# Building a nanobody interface on precorrin-8X methylmutase

One methionine stands out in the site studied here: an oily side chain on a helix otherwise rich in glutamate and lysine. It belongs to bacterial precorrin-8X methylmutase, an enzyme of vitamin B12 biosynthesis, and the binder is a nanobody. Every structure below is a model, and whether a mutation helps, hurts or leaves binding unchanged is likewise computed, not measured.

Target sequence: MDKGLSIEKESFDIIEQNVDLSKFSDEEKIVVKRVIHASGDFDFAKQIILSNNWLTNFKKIIQTKPAVVCDVNMVKAGITEKYLKVSGLKTHCFISDESIKELAKLKGKTRAETSIEHAFENFDNIIFVIGNAPTALLKVIELNSLYTDKNIFVLGFPVGFVKAAESKEMLTKTDIPFITNKGTKGGSGIAAAAFNALIKVYFNV

Starting nanobody: EVQLVESGGGLVQAGGSLRLSCVASGITIGKKMIAWYRQPPGNERDWVATIFGSLTAYADSVKGRFTVSRDNAKNTLYLQMNSLEPEDTATYYCWDFTNEIWGQGTLVTVSS

In silico complex, binder last:
Amino acid sequence: MDKGLSIEKESFDIIEQNVDLSKFSDEEKIVVKRVIHASGDFDFAKQIILSNNWLTNFKKIIQTKPAVVCDVNMVKAGITEKYLKVSGLKTHCFISDESIKELAKLKGKTRAETSIEHAFENFDNIIFVIGNAPTALLKVIELNSLYTDKNIFVLGFPVGFVKAAESKEMLTKTDIPFITNKGTKGGSGIAAAAFNALIKVYFNV
Amino acid sequence: EVQLVESGGGLVQAGGSLRLSCVASGITIGKKMIAWYRQPPGNERDWVATIFGSLTAYADSVKGRFTVSRDNAKNTLYLQMNSLEPEDTATYYCWDFTNEIWGQGTLVTVSS
């Protein structure tokens, strides 16, 4: 609606007036502003970390029609349906699947970890959208070292005082293409906003 | 079974150095994501450092002072702690991500 678009434009104008975005490229500004908008937190401009060549790597993987794997259903719910239509991408969240619950129980692992294992077993090209579980992100890092034939891109925004900061710091030391933030902040809304921003960047929507 | 046994803790003056060891059995430490955590008296466990293959990561509070390393022949993880401060006083633990196994801990006390 016209009111919703006006509020969003007003929010982006406020962000530009209050945050120095000059260090970011035009594409990076789209991501950063949408993350700040979703979080309501100007400090995300200082916290966000983008891997070297993140845009080049995103352009490569998006052309493969990758699986979009979310760690929790709240992330999946936050991805804009219009953007899925335009991109032709399918989102997945396995956390609530009964087969994943049973397999996690058999393995003595969390459902989040088991969901990541499932994604690596079933897809060759994957965008991970992690908005909650630090252990999901750590599992992505672990399995990427084992599955050398997979092509992945990580939006890593797990949240909390336990393992979230660690998981994101570890991600920044890998060769995995990523966008993440430093510290304990994150969440499902931020992760979804980052994905939506990437679709906006690539498909110019 | 997987076991992690920490050692090398003790009393040290501020500004001093200490090297902790974490000896593993039941796993090959060089292929695993292993971390150091610490628990200050009366507080929660805090992340210190992680090693996974050639990758290392450190908490901001210890960057530049602490170094994690391993000796694959001895199946041992090390934490070299330099320029120790009283705030580094804690029980230090190894943690194996894959098996979710903790060691028993080793106490480090830094006196001023």

Numbering runs sequentially along each chain. The methionine is the target's Met170, touched by the binder's Thr50 and Ala57 in the second loop (CDR2). Nearby, the binder's Met33 (CDR1) and Phe52 (CDR2) reach the target's Ile141, while Phe97 (CDR3) lies across Leu138. Charge pairs frame the site: the binder's Asp60 with the target's Lys182, and its Lys63 with Glu169.

## Round 1: aspartate in place of Thr50, phenylalanine in place of Leu55

Against the target, the Asp50/Phe55 form is predicted to perform far worse than the best design so far, here the starting one, which stays in place. Thr50 rests on the target's Met170 and Leu55 on its Thr174; with both changed, the model finds no placement it trusts. A likely reason is that aspartate brings charge to an oily contact with acidic Glu166 nearby. Phenylalanine's share is unknown.

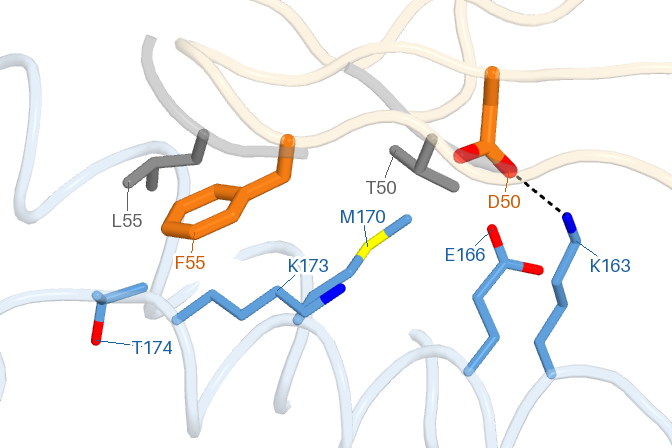
Asp50 and Phe55 (orange) over the old side chains (gray), with the target's Lys163, Glu166, Met170, Lys173 and Thr174 in blue. Dashes in these pictures mark polar contacts in a single prediction; the description keeps to bonds found in a majority of the models.

## Round 2: glutamate in place of Leu55 and of Phe97

Predicted effect of the double glutamate mutation on target engagement: strongly reduced relative to the best design so far, which is kept. Phe97 is a broad contact, covering the target's Thr135, Leu138, Lys139 and Glu142. With both glutamates in, no reliable pose emerges. Position 97 probably suffers because a charge replaces an oily ring close to the target's own Glu142, but the two mutations are not separated.

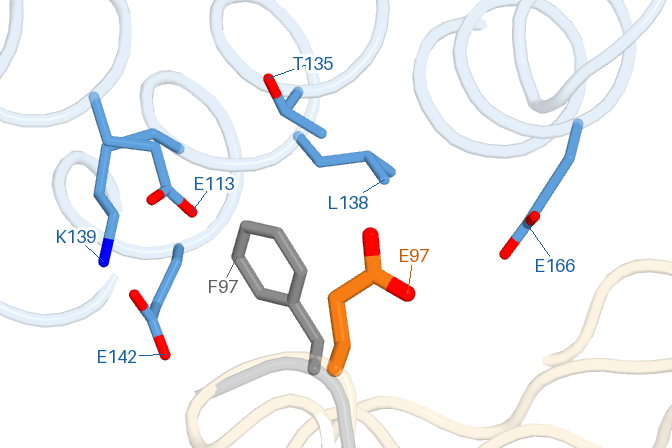
Glu97 laid onto the earlier design's pose, near the target's Glu113, Thr135, Leu138, Lys139, Glu142 and Glu166.

## Round 3: arginine in place of Thr98

Consider arginine at position 98, in CDR3. Relative to the best design so far, the predicted affinity is lowered, and Thr98 stays. Thr98 hydrogen-bonds to the target's Glu142. Arginine forms a salt bridge with that same glutamate, yet also comes close to the target's Lys139, a like charge. That repulsion, together with arginine's bulk, may cost more than the salt bridge returns.

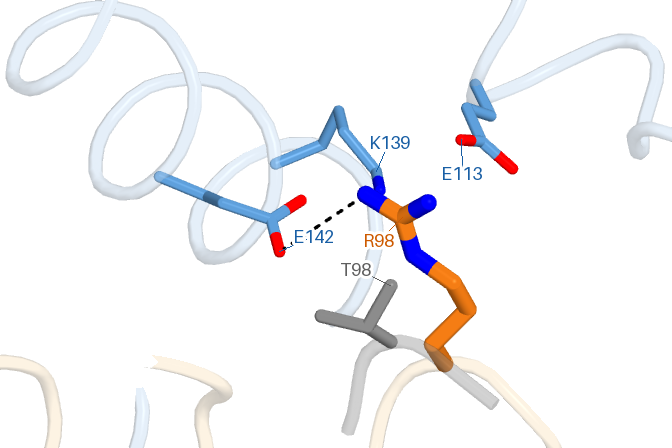
Arg98 in place of Thr98, with the target's Glu113, Lys139 and Glu142.

## Round 4: leucine in place of Met33, methionine in place of Ile34

Against the target, the Leu33/Met34 form is expected to perform far worse than the best design so far, which is retained. Met33 lies against the target's Leu138 and Ile141; Ile34 has no steady contact with the target. The variant's pose cannot be trusted. Both swaps exchange one oily side chain for another, so polarity offers no explanation, and the contacts don't supply one.

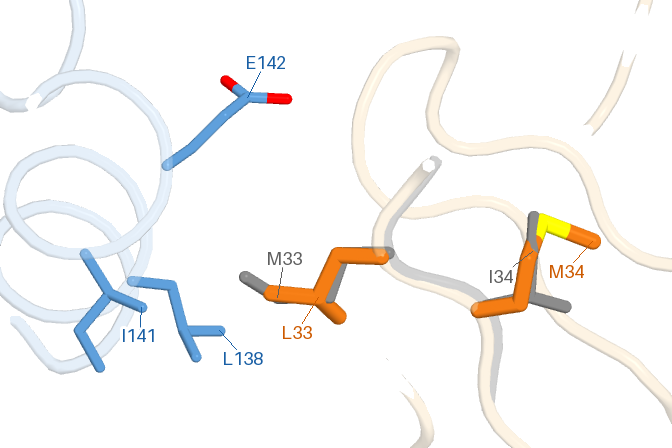
Leu33 and Met34 near the target's Leu138, Ile141 and Glu142.

## Round 5: serine in place of Thr98

Predicted effect of serine at position 98 on target engagement: improved relative to the best design so far. Serine is carried forward. The hydrogen bond to the target's Glu142 is present before and after, so the listed contacts don't explain the gain. Serine does keep the hydroxyl while shedding a methyl group, and the smaller side chain may simply fit better.

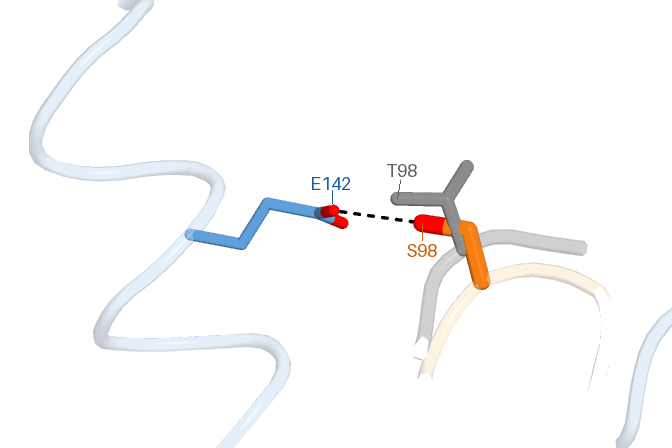
Ser98 in place of Thr98, with the target's Glu142.

## Round 6: glutamine in place of Ala57

Consider glutamine at position 57, in CDR2. Relative to the best design so far, now carrying Ser98, the predicted affinity is greatly lowered, and Ala57 stays. Alanine sits against the target's Glu169 and Met170. With glutamine there, the model no longer commits to a pose. The likely problem is size: a longer, polar side chain has to fit where a single methyl group did.

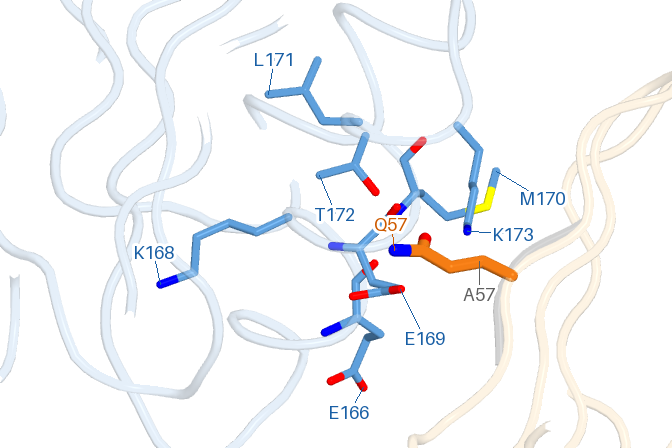
Gln57 laid onto the earlier design's pose, near the target's Glu166, Lys168, Glu169, Met170, Leu171, Thr172 and Lys173.

## Round 7: serine in place of Thr50, valine in place of Ala57

Against the target, the Ser50/Val57 form is predicted to perform far worse than the best design so far, which is unchanged. Thr50 and Ala57 both touch the target's Met170, and the modelled pose becomes unreliable when they change together. Serine offers less oily surface to the methionine, and valine is bulkier than alanine. Either could contribute; the pair cannot say which.

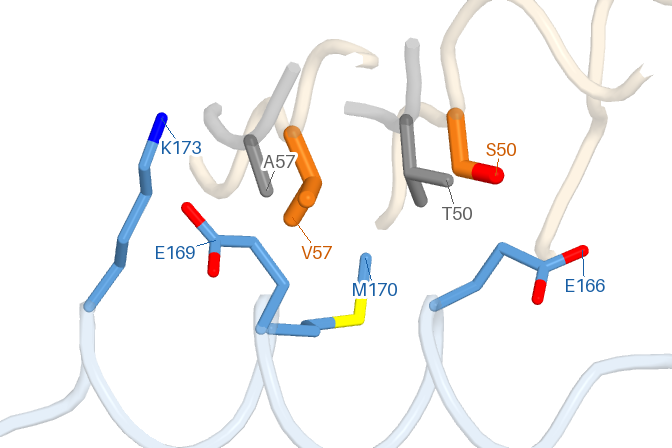
Ser50 and Val57 near the target's Glu166, Glu169, Met170 and Lys173.

## Round 8: phenylalanine in place of Met33

Predicted effect of phenylalanine at position 33 on target engagement: severely reduced relative to the best design so far, so Met33 remains. The new ring keeps the contacts with the target's Leu138 and Ile141 and even adds Met170. Elsewhere, though, Phe52 loses Ser145, and Phe97 loses Thr135 and Lys139 while gaining Lys163. The bulky, rigid ring may be pushing its neighbours out of place.

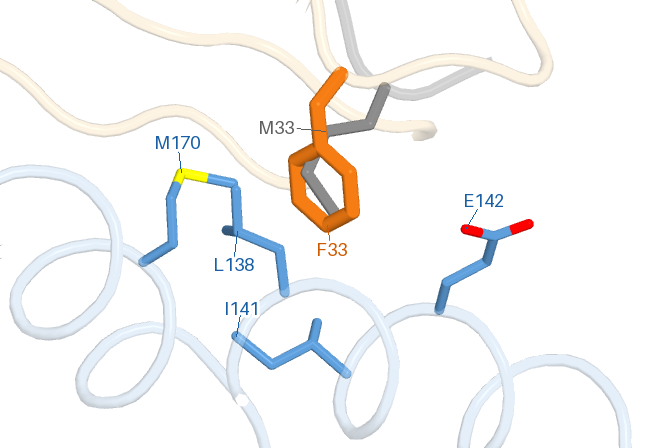
Phe33 in place of Met33, with the target's Leu138, Ile141, Glu142 and Met170.

## Round 9: isoleucine in place of Thr50 and of Leu55

Consider isoleucine at both positions. Relative to the best design so far, the predicted affinity is raised, and both mutations are carried forward. Ile50 still meets the target's Met170, now with a larger, oilier side chain. Leu55 made only marginal contact with Met170, Lys173 and Thr174; Ile55 rests firmly on all three. More oily contact around the methionine is a reasonable explanation, though the credit can't be divided.

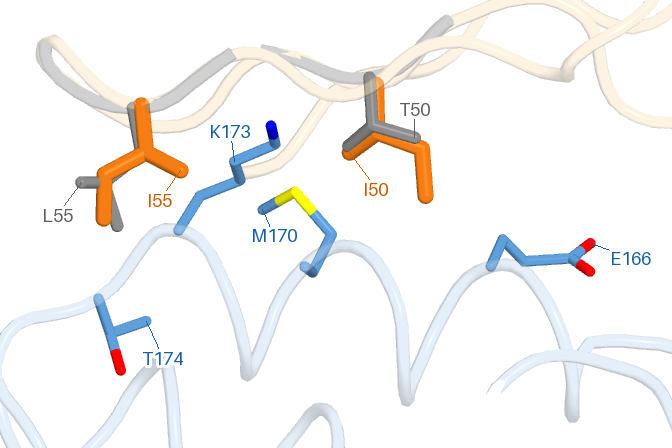
Ile50 and Ile55 with the target's Glu166, Met170, Lys173 and Thr174.

## Round 10: lysine in place of Ala57

Against the target, the Lys57 form is predicted to perform far worse than the best design so far, which now carries Ile50, Ile55 and Ser98 and keeps Ala57. A lysine beside the target's Glu169 might look attractive on charge alone. Instead the modelled binder shifts to a different pose, where Lys57 pairs with the target's Glu10 and touches Ile14. The long side chain probably doesn't fit the original arrangement.

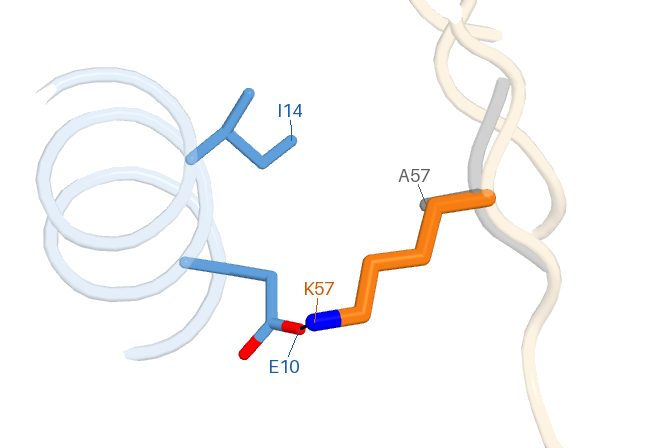
Lys57 in its new pose beside the target's Glu10 and Ile14, with the old binder laid on.

## Round 11: isoleucine in place of Tyr58, alanine in place of Ser98

Predicted effect of the Ile58/Ala98 pair on target engagement: sharply reduced relative to the best design so far, which stands. Tyr58 only grazes the target's Glu169, and Ile58 has no steady contact. Ala98 lacks a hydroxyl, and the hydrogen bond to Glu142 disappears. Met33 also loses Ile141, and Phe97 loses Glu113 and Thr135. The missing hydrogen bond is a plausible cause, but Ile58 may contribute.

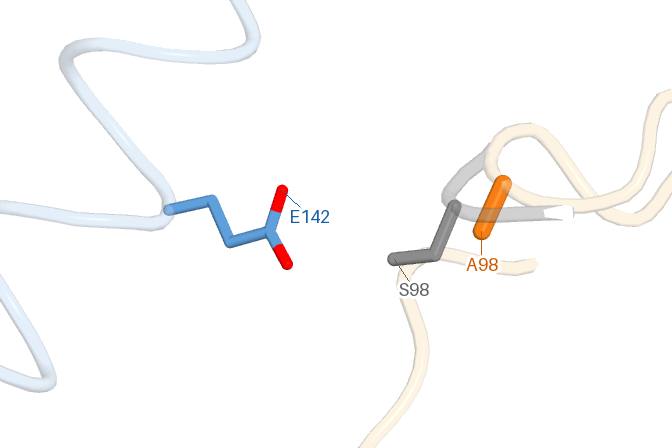
Ala98 in place of Ser98, with the target's Glu142.

## Round 12: threonine in place of Ser98

Consider threonine returned to position 98. Relative to the best design so far, the predicted affinity is lowered, and Ser98 is kept. This time threonine's hydrogen bond to the target's Glu142 is absent, Met33 loses Ile141, and Ile55 loses Thr174. The result agrees with Round 5: the extra methyl group seems unwelcome here.

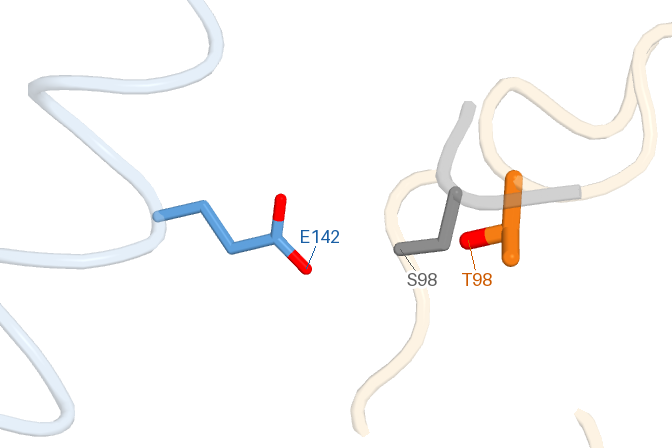
Thr98 in place of Ser98, with the target's Glu142.

## Round 13: leucine in place of Phe52 and of Ile55

Against the target, the Leu52/Leu55 form is predicted to perform about on a par with the best design so far, which is not replaced. Phe52 touches the target's Ile141, Glu142 and Ser145; Leu52 keeps only Ile141. Leu55 keeps Thr174 but loses Met170 and Lys173. Both positions remain oily, which may be why the thinner contacts cost so little.

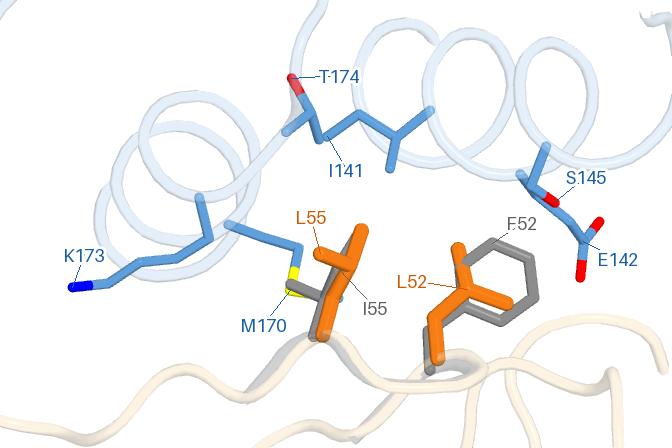
Leu52 and Leu55 near the target's Ile141, Glu142, Ser145, Met170, Lys173 and Thr174.

## Round 14: leucine in place of Ile55, alanine in place of Ser98

Predicted effect of the Leu55/Ala98 pair on target engagement: greatly reduced relative to the best design so far, which holds. Leu55 still reaches the target's Met170 and Thr174. Ala98 again lacks the hydrogen bond to Glu142, and Phe97 loses Glu113, Thr135 and Lys139. Since Leu55 was tolerated in Round 13, suspicion falls on alanine, though the pairing prevents proof.

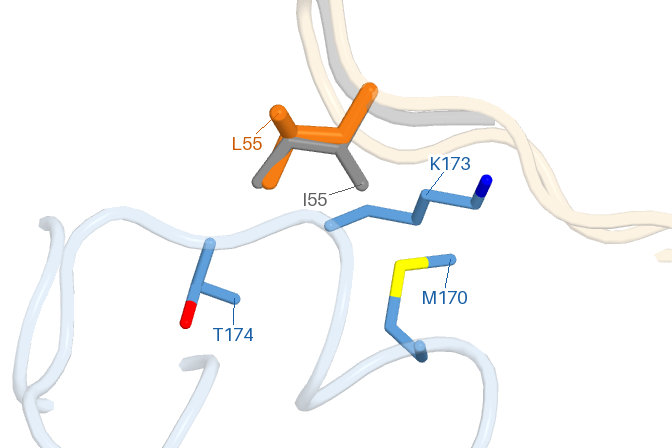
Leu55 in place of Ile55, with the target's Met170, Lys173 and Thr174.

## Round 15: glycine in place of Glu100

Consider glycine at position 100, in CDR3. Relative to the best design so far, the predicted affinity is far lower, and Glu100 stays. Glu100 lies near the target's Glu113, a like charge, so removing it might seem helpful. Yet the model loses its confident pose. Glycine may leave the loop too flexible, but the contacts don't settle the matter.

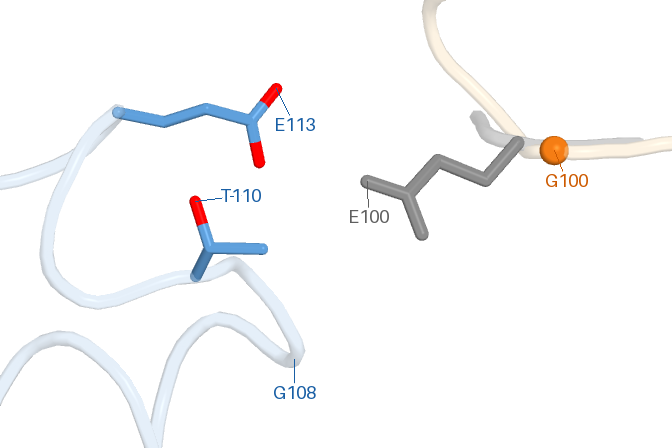
Gly100 in place of Glu100, near the target's Gly108, Thr110 and Glu113.

## The best design and its lessons

The overall best is the Round 9 design, with Ile50, Ile55 and Ser98, predicted to bind far better than the start.

Final sequence: EVQLVESGGGLVQAGGSLRLSCVASGITIGKKMIAWYRQPPGNERDWVAIIFGSITAYADSVKGRFTVSRDNAKNTLYLQMNSLEPEDTATYYCWDFSNEIWGQGTLVTVSS

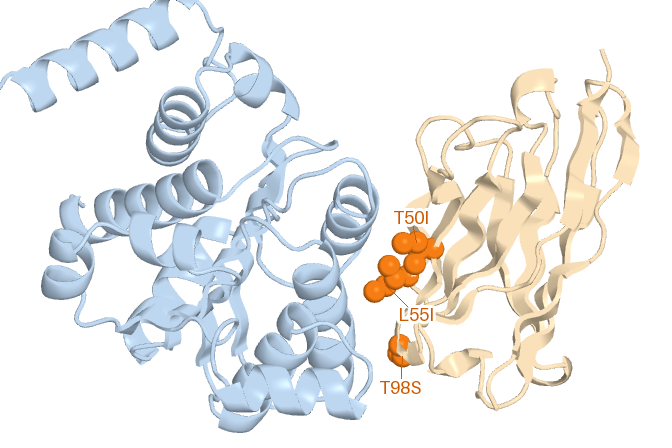
The whole final complex, target pale blue and binder pale orange, with the side chains that differ from the start as orange spheres.

The predictions favor an oily surface around the target's Met170. Isoleucine at position 50 suits it, while the variants with aspartate or serine there fail, always alongside a second mutation. Position 55 accepts isoleucine or leucine; phenylalanine and glutamate appear only in failed pairs. Position 57 favors alanine, since every larger side chain tried fares far worse.

Against Leu138 and Ile141, keep Met33, and keep Phe97 as a broad oily contact. Leucine at position 52 looks tolerable. Facing Glu142, position 98 wants a small side chain with a hydroxyl: serine beats threonine twice, arginine is worse, and alanine fails in both pairs. Keep Glu100, even though the reason is unclear.

The charge pairs of Asp60 with the target's Lys182 and Lys63 with its Glu169 persist in the final model. They were never mutated, so their worth is presumed, not tested.